A binder for this site on the ARID domain of Saccharomyces cerevisiae ECM5 has a mixed chemical problem to solve. It must cover a helical face of tyrosines and aliphatic side chains while also satisfying the asparagines, charged residues and loop backbone around it. Every structure and binding effect below is a model's estimate, and none is measured.

Target sequence: RTKIVDFYAKLYNFHNKIKKSTLTRIPSIDKRTLDLYRLRSCVKLRGGFNAVCEKKLWAQIGRELGYSGRIMSSLSTSLRSAYAKILLDFDIYEE

Starting minibinder, 65 residues: SELARQQRETAQVRKFFRQQLKPLRPRFKRELGEEEGEAEYERVQREFEEFLAENYPLVAALEAQ

Co-folded model of the target and the binder:
């Protein structure tokens, strides 16, 4: 199984079967669906959620995901919030 | 019914995966070339359908008719 499919399968099962939560809307930023696999990869590469927050690296991650321009003022907050809501507990569960 | 439950959940999972997997097709083609990128996208889609069949066997059986 490819790493991408393995990630999405585990993430879906975690939210639906472990947290017993309804699958919610996929977040969109600047009218683009957020790429959860790349977002997680970018954060993990930088030492995890707390490290990214402490070093204020959310804008850098946003640029790597292809976001730029007029949304910079809200981009960091949106990415941090989406990660905390969708991926952080999953990261902890996987550890 | 159990079939109806599985049909509803299949629809939810497909919506989730479609939103995450659809942008990969042009990215794979850009990174791997047209032919190899398309082949990788098809592999990803095949693996996703296998995941659905594992989790929702009644729907898989109905769709195989």
């Amino acid at each position: 199984r490819t790493k991408i499919v393995d990630f999405y399968a585990k993430l879906y099962n975690f939210h639906n079967k472990i947290k017993k939560s309804t699958l919610t809307r996929i977040p969109s930023i600047d009218k683009r669906t957020l790429d959860l696999y790349r977002l997680r990869s970018c954060v993990k590469l930088r030492g995890g959620f707390n490290a990214v927050c402490e070093k204020k690296l959310w804008a850098q991650i946003g640029r790597e995901l292809g976001y730029s321009g007029r949304i910079m003022s809200s981009l960091s907050t949106s990415l941090r919030s989406a990660y905390a809501k969708i991926l952080l507990d999953f990261d902890i569960y996987e550890e | 019914s159990e079939l109806a439950r599985q049909q509803r959940e299949t629809a939810q999972v497909r919506k989730f995966f479609r939103q995450q997997l659809k942008p990969l097709r042009p990215r794979f083609k850009r990174e791997l070339g047209e032919e190899e990128g398309e082949a990788e996208y098809e592999r990803v889609q095949r693996e996703f359908e296998e995941f659905l069949a594992e989790n929702y066997p009644l729907v898989a059986a109905l769709e195989a008719q």

The binder meets the target with two helices. Each round is compared with the reference, the best design up to that point.

## Round 1: Phe17Tyr

With Phe17Tyr, predicted binding drops, so Phe stays. This helix 1 residue lies against target Tyr8 with or without the hydroxyl. Other contacts shift: binder Glu9 gains a hydrogen bond to target Asn16, while binder Phe16 loses target Tyr8. A polar tip may be awkward in this hydrophobic spot, though the contacts don't establish that.

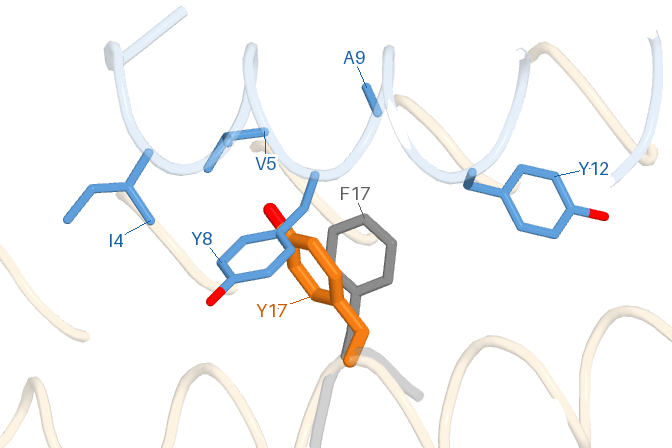
Phe17Tyr, with the old side chain gray, the new one orange, and target residues including Tyr8 and Tyr12 blue. These views use one predicted model apiece and draw its polar contacts as dashes; the text counts only contacts that most of the models share.

## Round 2: Glu47Val

For Glu47Val, the prediction is greatly weakened binding, and the reference stands. Glu47, on helix 2, fits against target Arg1, Thr2 and Val5 and hydrogen bonds to both the backbone and side chain of Thr2. The mutant cannot be placed reliably, so there are no new contacts to read. Valine's side chain cannot make those hydrogen bonds, which is a likely cause.

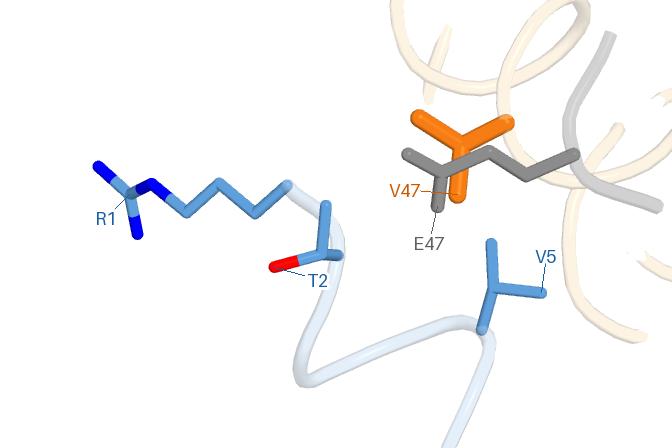
Glu47Val with target Arg1, Thr2 and Val5.

## Round 3: Val13Gly

Val13Gly is modelled as affinity-enhancing and becomes the reference. Valine at this helix 1 position touches target Tyr12. With glycine, the binder's backbone hydrogen bonds to Tyr12 at both Gly13 and Glu9. Glycine usually costs helix stability, but here it seems to repay that by letting the tyrosine reach the main chain.

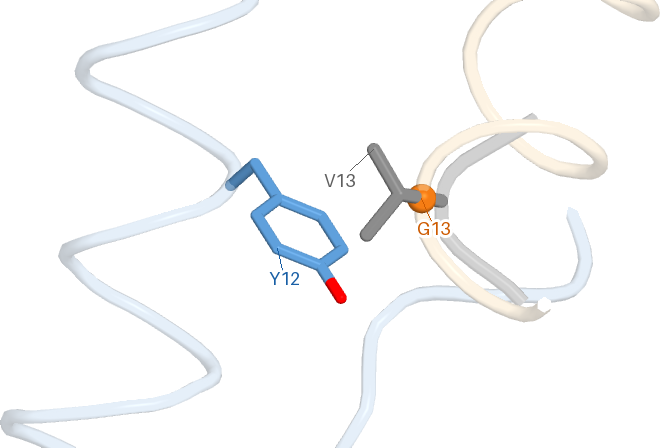
Val13Gly with target Tyr12.

## Round 4: Arg27His

The binder next takes Arg27His, and its computed affinity holds steady, so Arg remains. Arg27, on helix 1, forms a salt bridge with target Asp35 but also sits near the positive target Arg38. Histidine has no lasting target contact. Losing an attraction and a repulsion together may roughly cancel out.

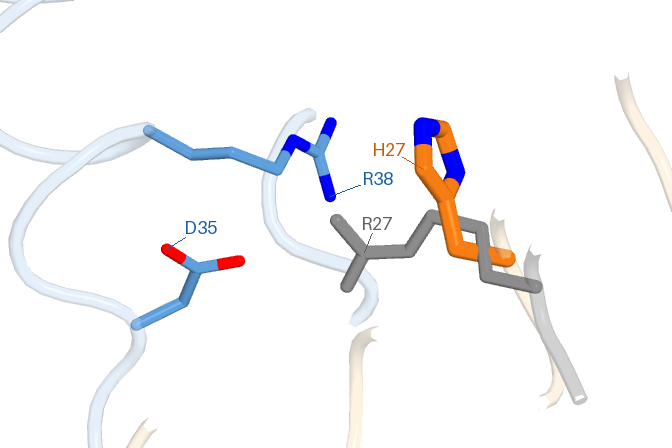
Arg27His with target Asp35 and Arg38.

## Round 5: Gly13Ile

Trying Gly13Ile lowers predicted binding, and Gly is kept. Isoleucine rests against target Tyr12, much as valine does, and the backbone hydrogen bonds from binder positions 9 and 13 disappear. A branched side chain apparently holds the tyrosine away from the helix, and the added hydrophobic contact does not compensate.

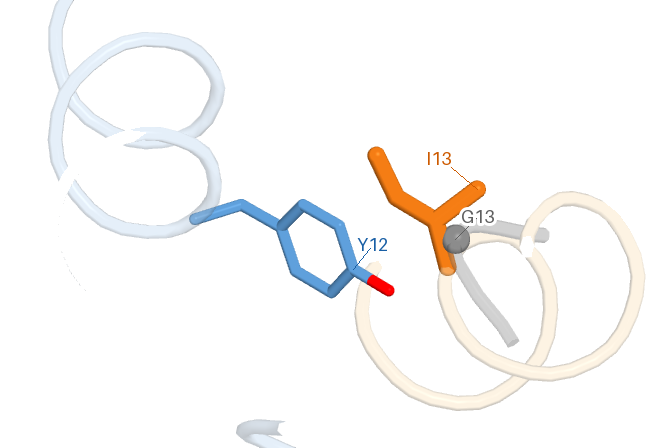
Gly13Ile with target Tyr12.

## Round 6: Glu47Asp

For Glu47Asp, the computed call is about unchanged, and the reference keeps Glu. Aspartate still reaches target Arg1, Val5 and the backbone of Thr2, though it loses the hydrogen bond to the Thr2 side chain. A shorter carboxylate therefore seems sufficient. The bond from binder Gly13 to target Tyr12 also goes, perhaps offset by a new salt bridge between binder Glu9 and target Lys17.

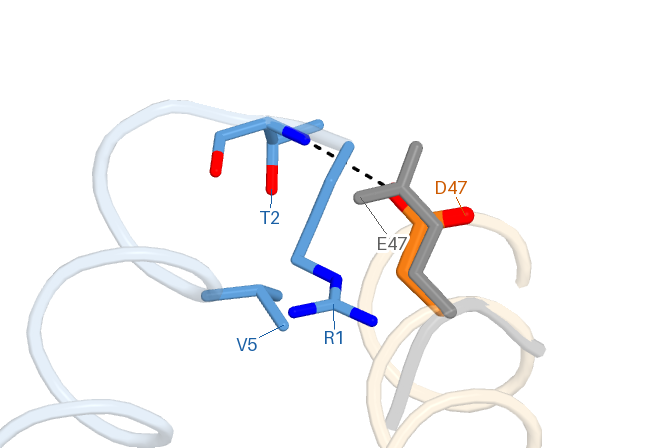
Glu47Asp with target Arg1, Thr2 and Val5.

## Round 7: Glu9Gln

Glu9Gln comes out as affinity-neutral in the model and is not carried forward. Either residue hydrogen bonds to target Tyr12 through the helix 1 backbone. That interaction needs no side-chain charge, which probably explains why an amide serves as well as an acid.

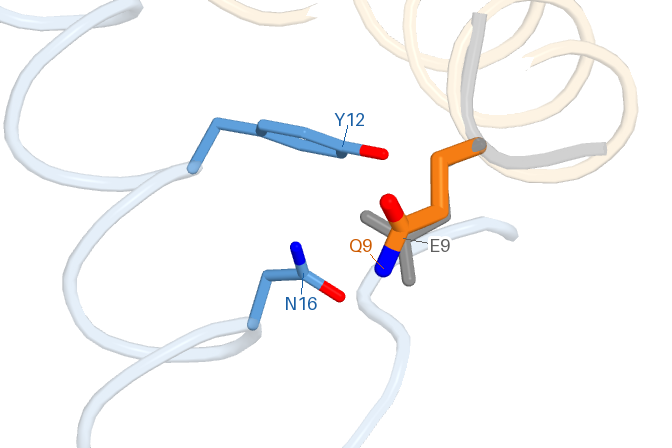
Glu9Gln with target Tyr12 and Asn16.

## Round 8: Glu47Asn

When the binder is changed by Glu47Asn, its predicted affinity falls sharply, so Glu stays. Asparagine still touches target Arg1 and Val5 but makes no hydrogen bond to Thr2, and binder Phe51 loses target Tyr12 and Asn13. Aspartate is nearly the same size and is tolerated, so the comparison points to the carboxylate, a strong hydrogen bond acceptor that also complements the nearby arginine.

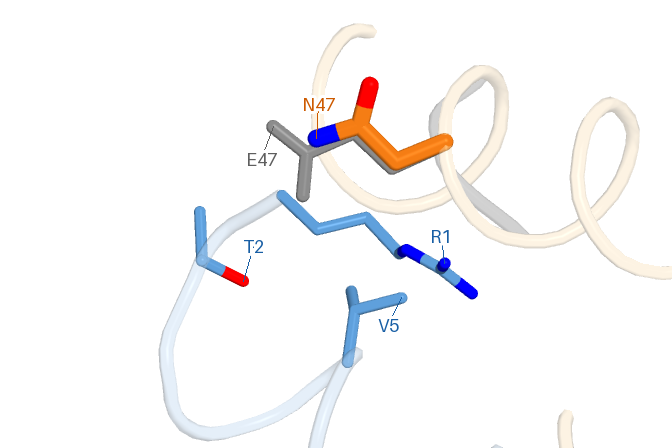
Glu47Asn with target Arg1, Thr2 and Val5.

## Round 9: Lys15Arg + Asn55Glu

With Lys15Arg + Asn55Glu, modelled binding rises slightly, and both enter the reference. On helix 1, Lys15 only grazes target Thr24, and Arg15 has no stable partner. On helix 2, Asn55 hydrogen bonds to target Lys17, whereas Glu55 forms a salt bridge with it and also meets target Asn13. The charge pair is a plausible contributor, but neither mutation is tested alone, so the credit cannot be assigned.

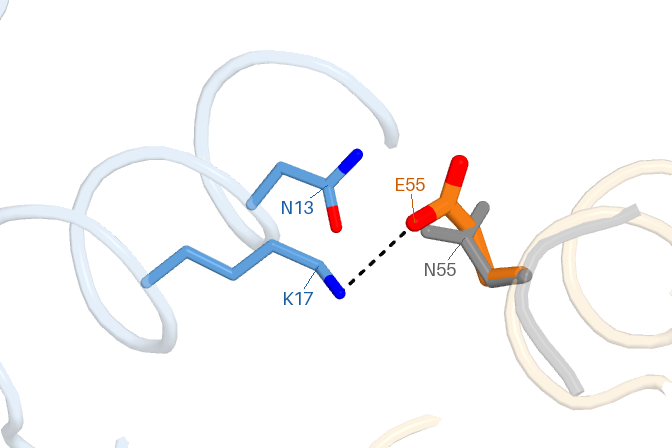
Asn55Glu with target Asn13 and Lys17.

## Round 10: Glu47Leu

For Glu47Leu, the prediction is weaker binding than the reference, and the mutation is dropped. Leucine keeps the hydrophobic contact with target Val5 but gives up Arg1 and all bonding to Thr2. Covering the valine appears to be only part of this position's job.

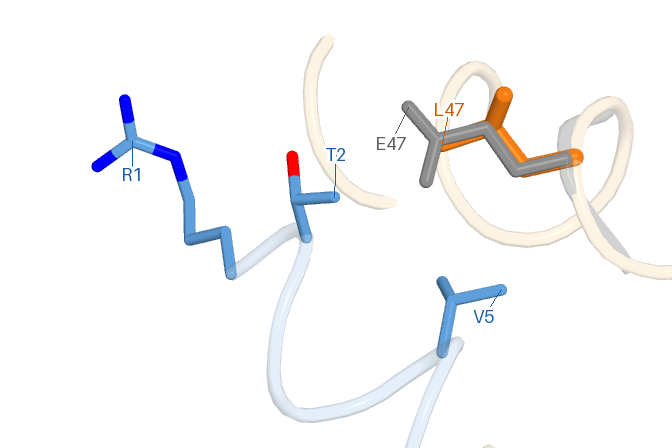
Glu47Leu with target Arg1, Thr2 and Val5.

## Round 11: Gly13Ile

Gly13Ile, now alongside Arg15 and Glu55, is again predicted to be affinity-reducing and is left out. Side-chain contact with target Tyr12 once more replaces the backbone hydrogen bonds of binder residues 9 and 13. Seeing the same exchange in another background strengthens the case for leaving this space open.

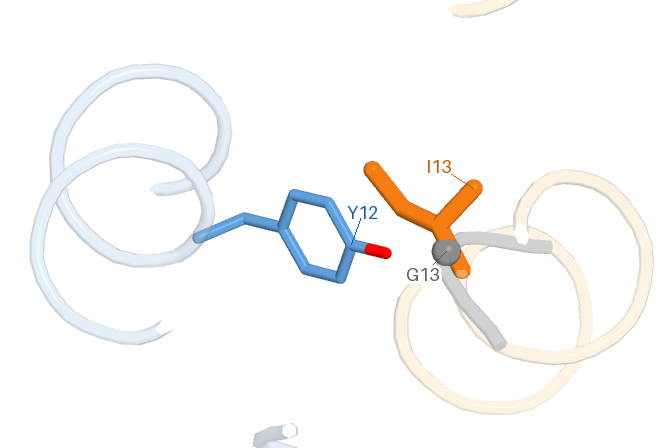
Gly13Ile with target Tyr12.

## Round 12: Tyr41Val

The binder takes Tyr41Val, and its computed affinity rises, giving a new reference. Neither residue at this helix 2 position holds a contact with the target. Elsewhere, binder Pro23 gains target Thr33 and Asp35, and binder Phe28 gains target Ile4. Binder Leu21 and Leu24 lose contacts, and binder Arg27 loses its salt bridge. The helices may settle differently, but these mixed changes don't clearly explain the gain.

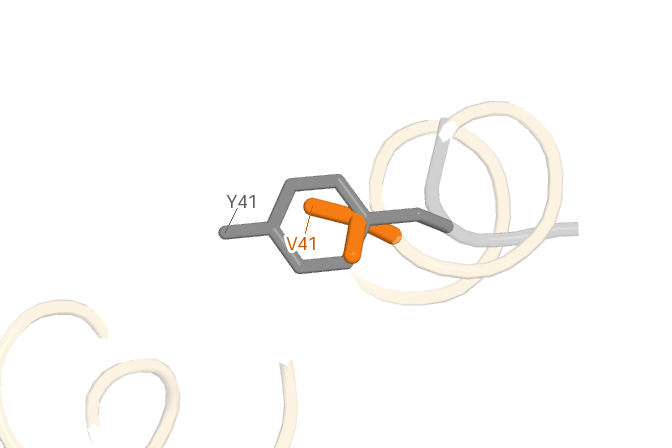
Tyr41Val, with no target residue near enough to be drawn.

## Round 13: Phe17Met

Trying Phe17Met raises predicted binding slightly, and Met joins the reference. Like phenylalanine, it sits against target Tyr8. Binder Leu24 now reaches target Ile4 and Tyr8, while binder Phe28 loses Ile4. A flexible nonpolar chain may fit a little more easily than a ring, without the polar hydroxyl that tyrosine brings.

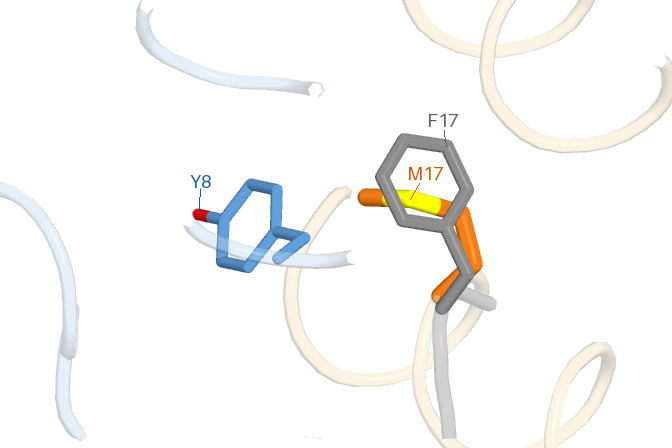
Phe17Met with target Tyr8.

## Round 14: Glu54Tyr

For Glu54Tyr, modelled binding is essentially unchanged, so Glu remains. The salt bridge from this helix 2 position to target Arg1 is lost, and tyrosine finds no steady partner. Exposed salt bridges often contribute little because water competes for both charges. A new hydrogen bond from binder Arg43 to target Thr2 may also compensate.

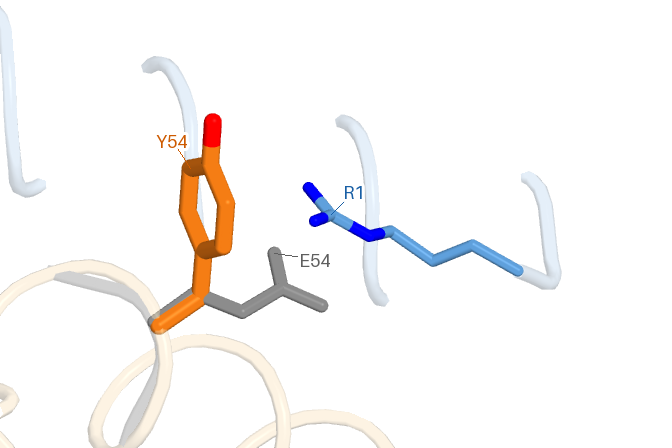
Glu54Tyr with target Arg1.

## Round 15: Glu36Ala

Glu36Ala is classed as affinity-neutral by the prediction and is not kept. Neither side chain at this helix 2 position engages the target, which fits the result. The loss of some contacts at binder Pro23 and Glu55 has no evident cost.

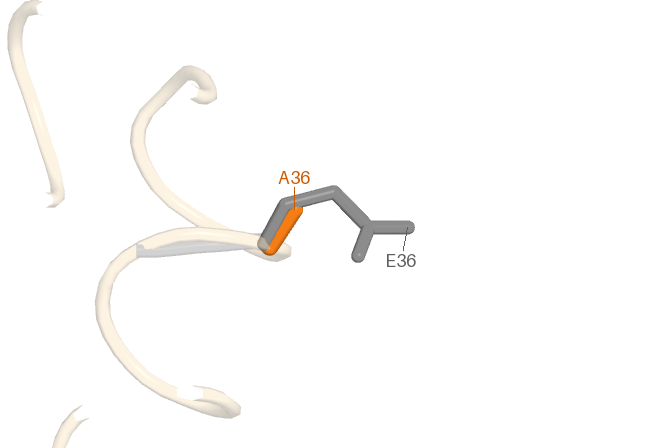
Glu36Ala, with no target residue near enough to be drawn.

## Round 16: Arg27His

With Arg27His applied to the current reference, expected affinity holds steady, and Arg again stays. Here arginine already lacks its salt bridge to target Asp35. Histidine preserves the contact with target Arg38 and removes the pairing of like charges, so that repulsion seems to be minor.

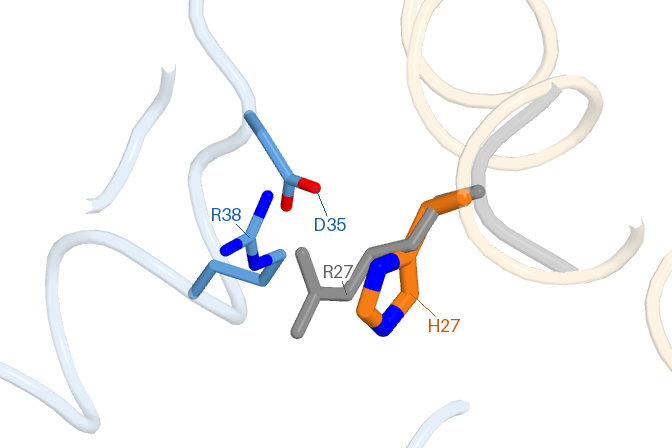
Arg27His with target Asp35 and Arg38.

## Round 17: Glu55Tyr

With Glu55Tyr, predicted binding drops, and Glu is retained. Tyrosine spreads over target Tyr12, Asn13, Asn16 and Lys17 and hydrogen bonds to the asparagines. However, the salt bridge to Lys17 is gone, and binder Gly13 and Phe16 lose their interactions with target Tyr12. The broader footprint probably fails to repay the missing charge and the disturbance around Tyr12.

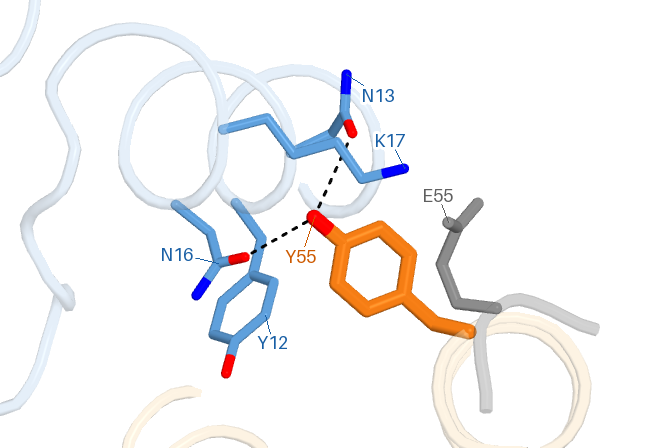
Glu55Tyr with target Tyr12, Asn13, Asn16 and Lys17.

## The resulting design

The best design is the reference from round 13, carrying Val13Gly + Lys15Arg + Phe17Met + Tyr41Val + Asn55Glu. It is predicted to bind far better than the start, and its interface is modelled with confidence.

Final sequence: SELARQQRETAQGRRFMRQQLKPLRPRFKRELGEEEGEAEVERVQREFEEFLAEEYPLVAALEAQ

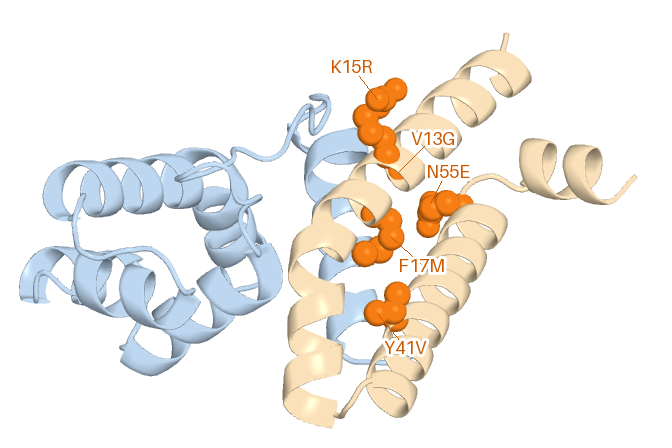
The whole final complex, with the target pale blue, the binder pale orange, and side chains that differ from the start as orange spheres.

## What this target wants

The predictions most clearly favor a carboxylate at binder position 47, beside target Arg1 and Thr2. Glu and Asp both serve, whereas Leu is worse and Val and Asn are far worse. At binder position 13 they favor Gly over Val or Ile, apparently to give target Tyr12 access to the backbone.

Against target Tyr8, binder position 17 does best when nonpolar, with Met slightly ahead of Phe and Tyr behind it. At binder position 55, Glu facing target Lys17 is favored over a bulky Tyr. Val is preferred to Tyr at binder position 41, presumably through an indirect effect.

Much of the remaining modelled interface rests on binder Phe16, Leu24, Phe48 and Phe51, which supply hydrophobic contact, and binder Gln20, which hydrogen bonds to target Tyr8 and the backbone of target Leu34 and Leu36. These positions are never varied, so their preferences are untested. Binder positions 9, 27, 36 and 54 tolerate the substitutions tried. The changes that the predictions argue against are removing the acid at 47, filling the space at 13, and placing tyrosine at 17 or 55.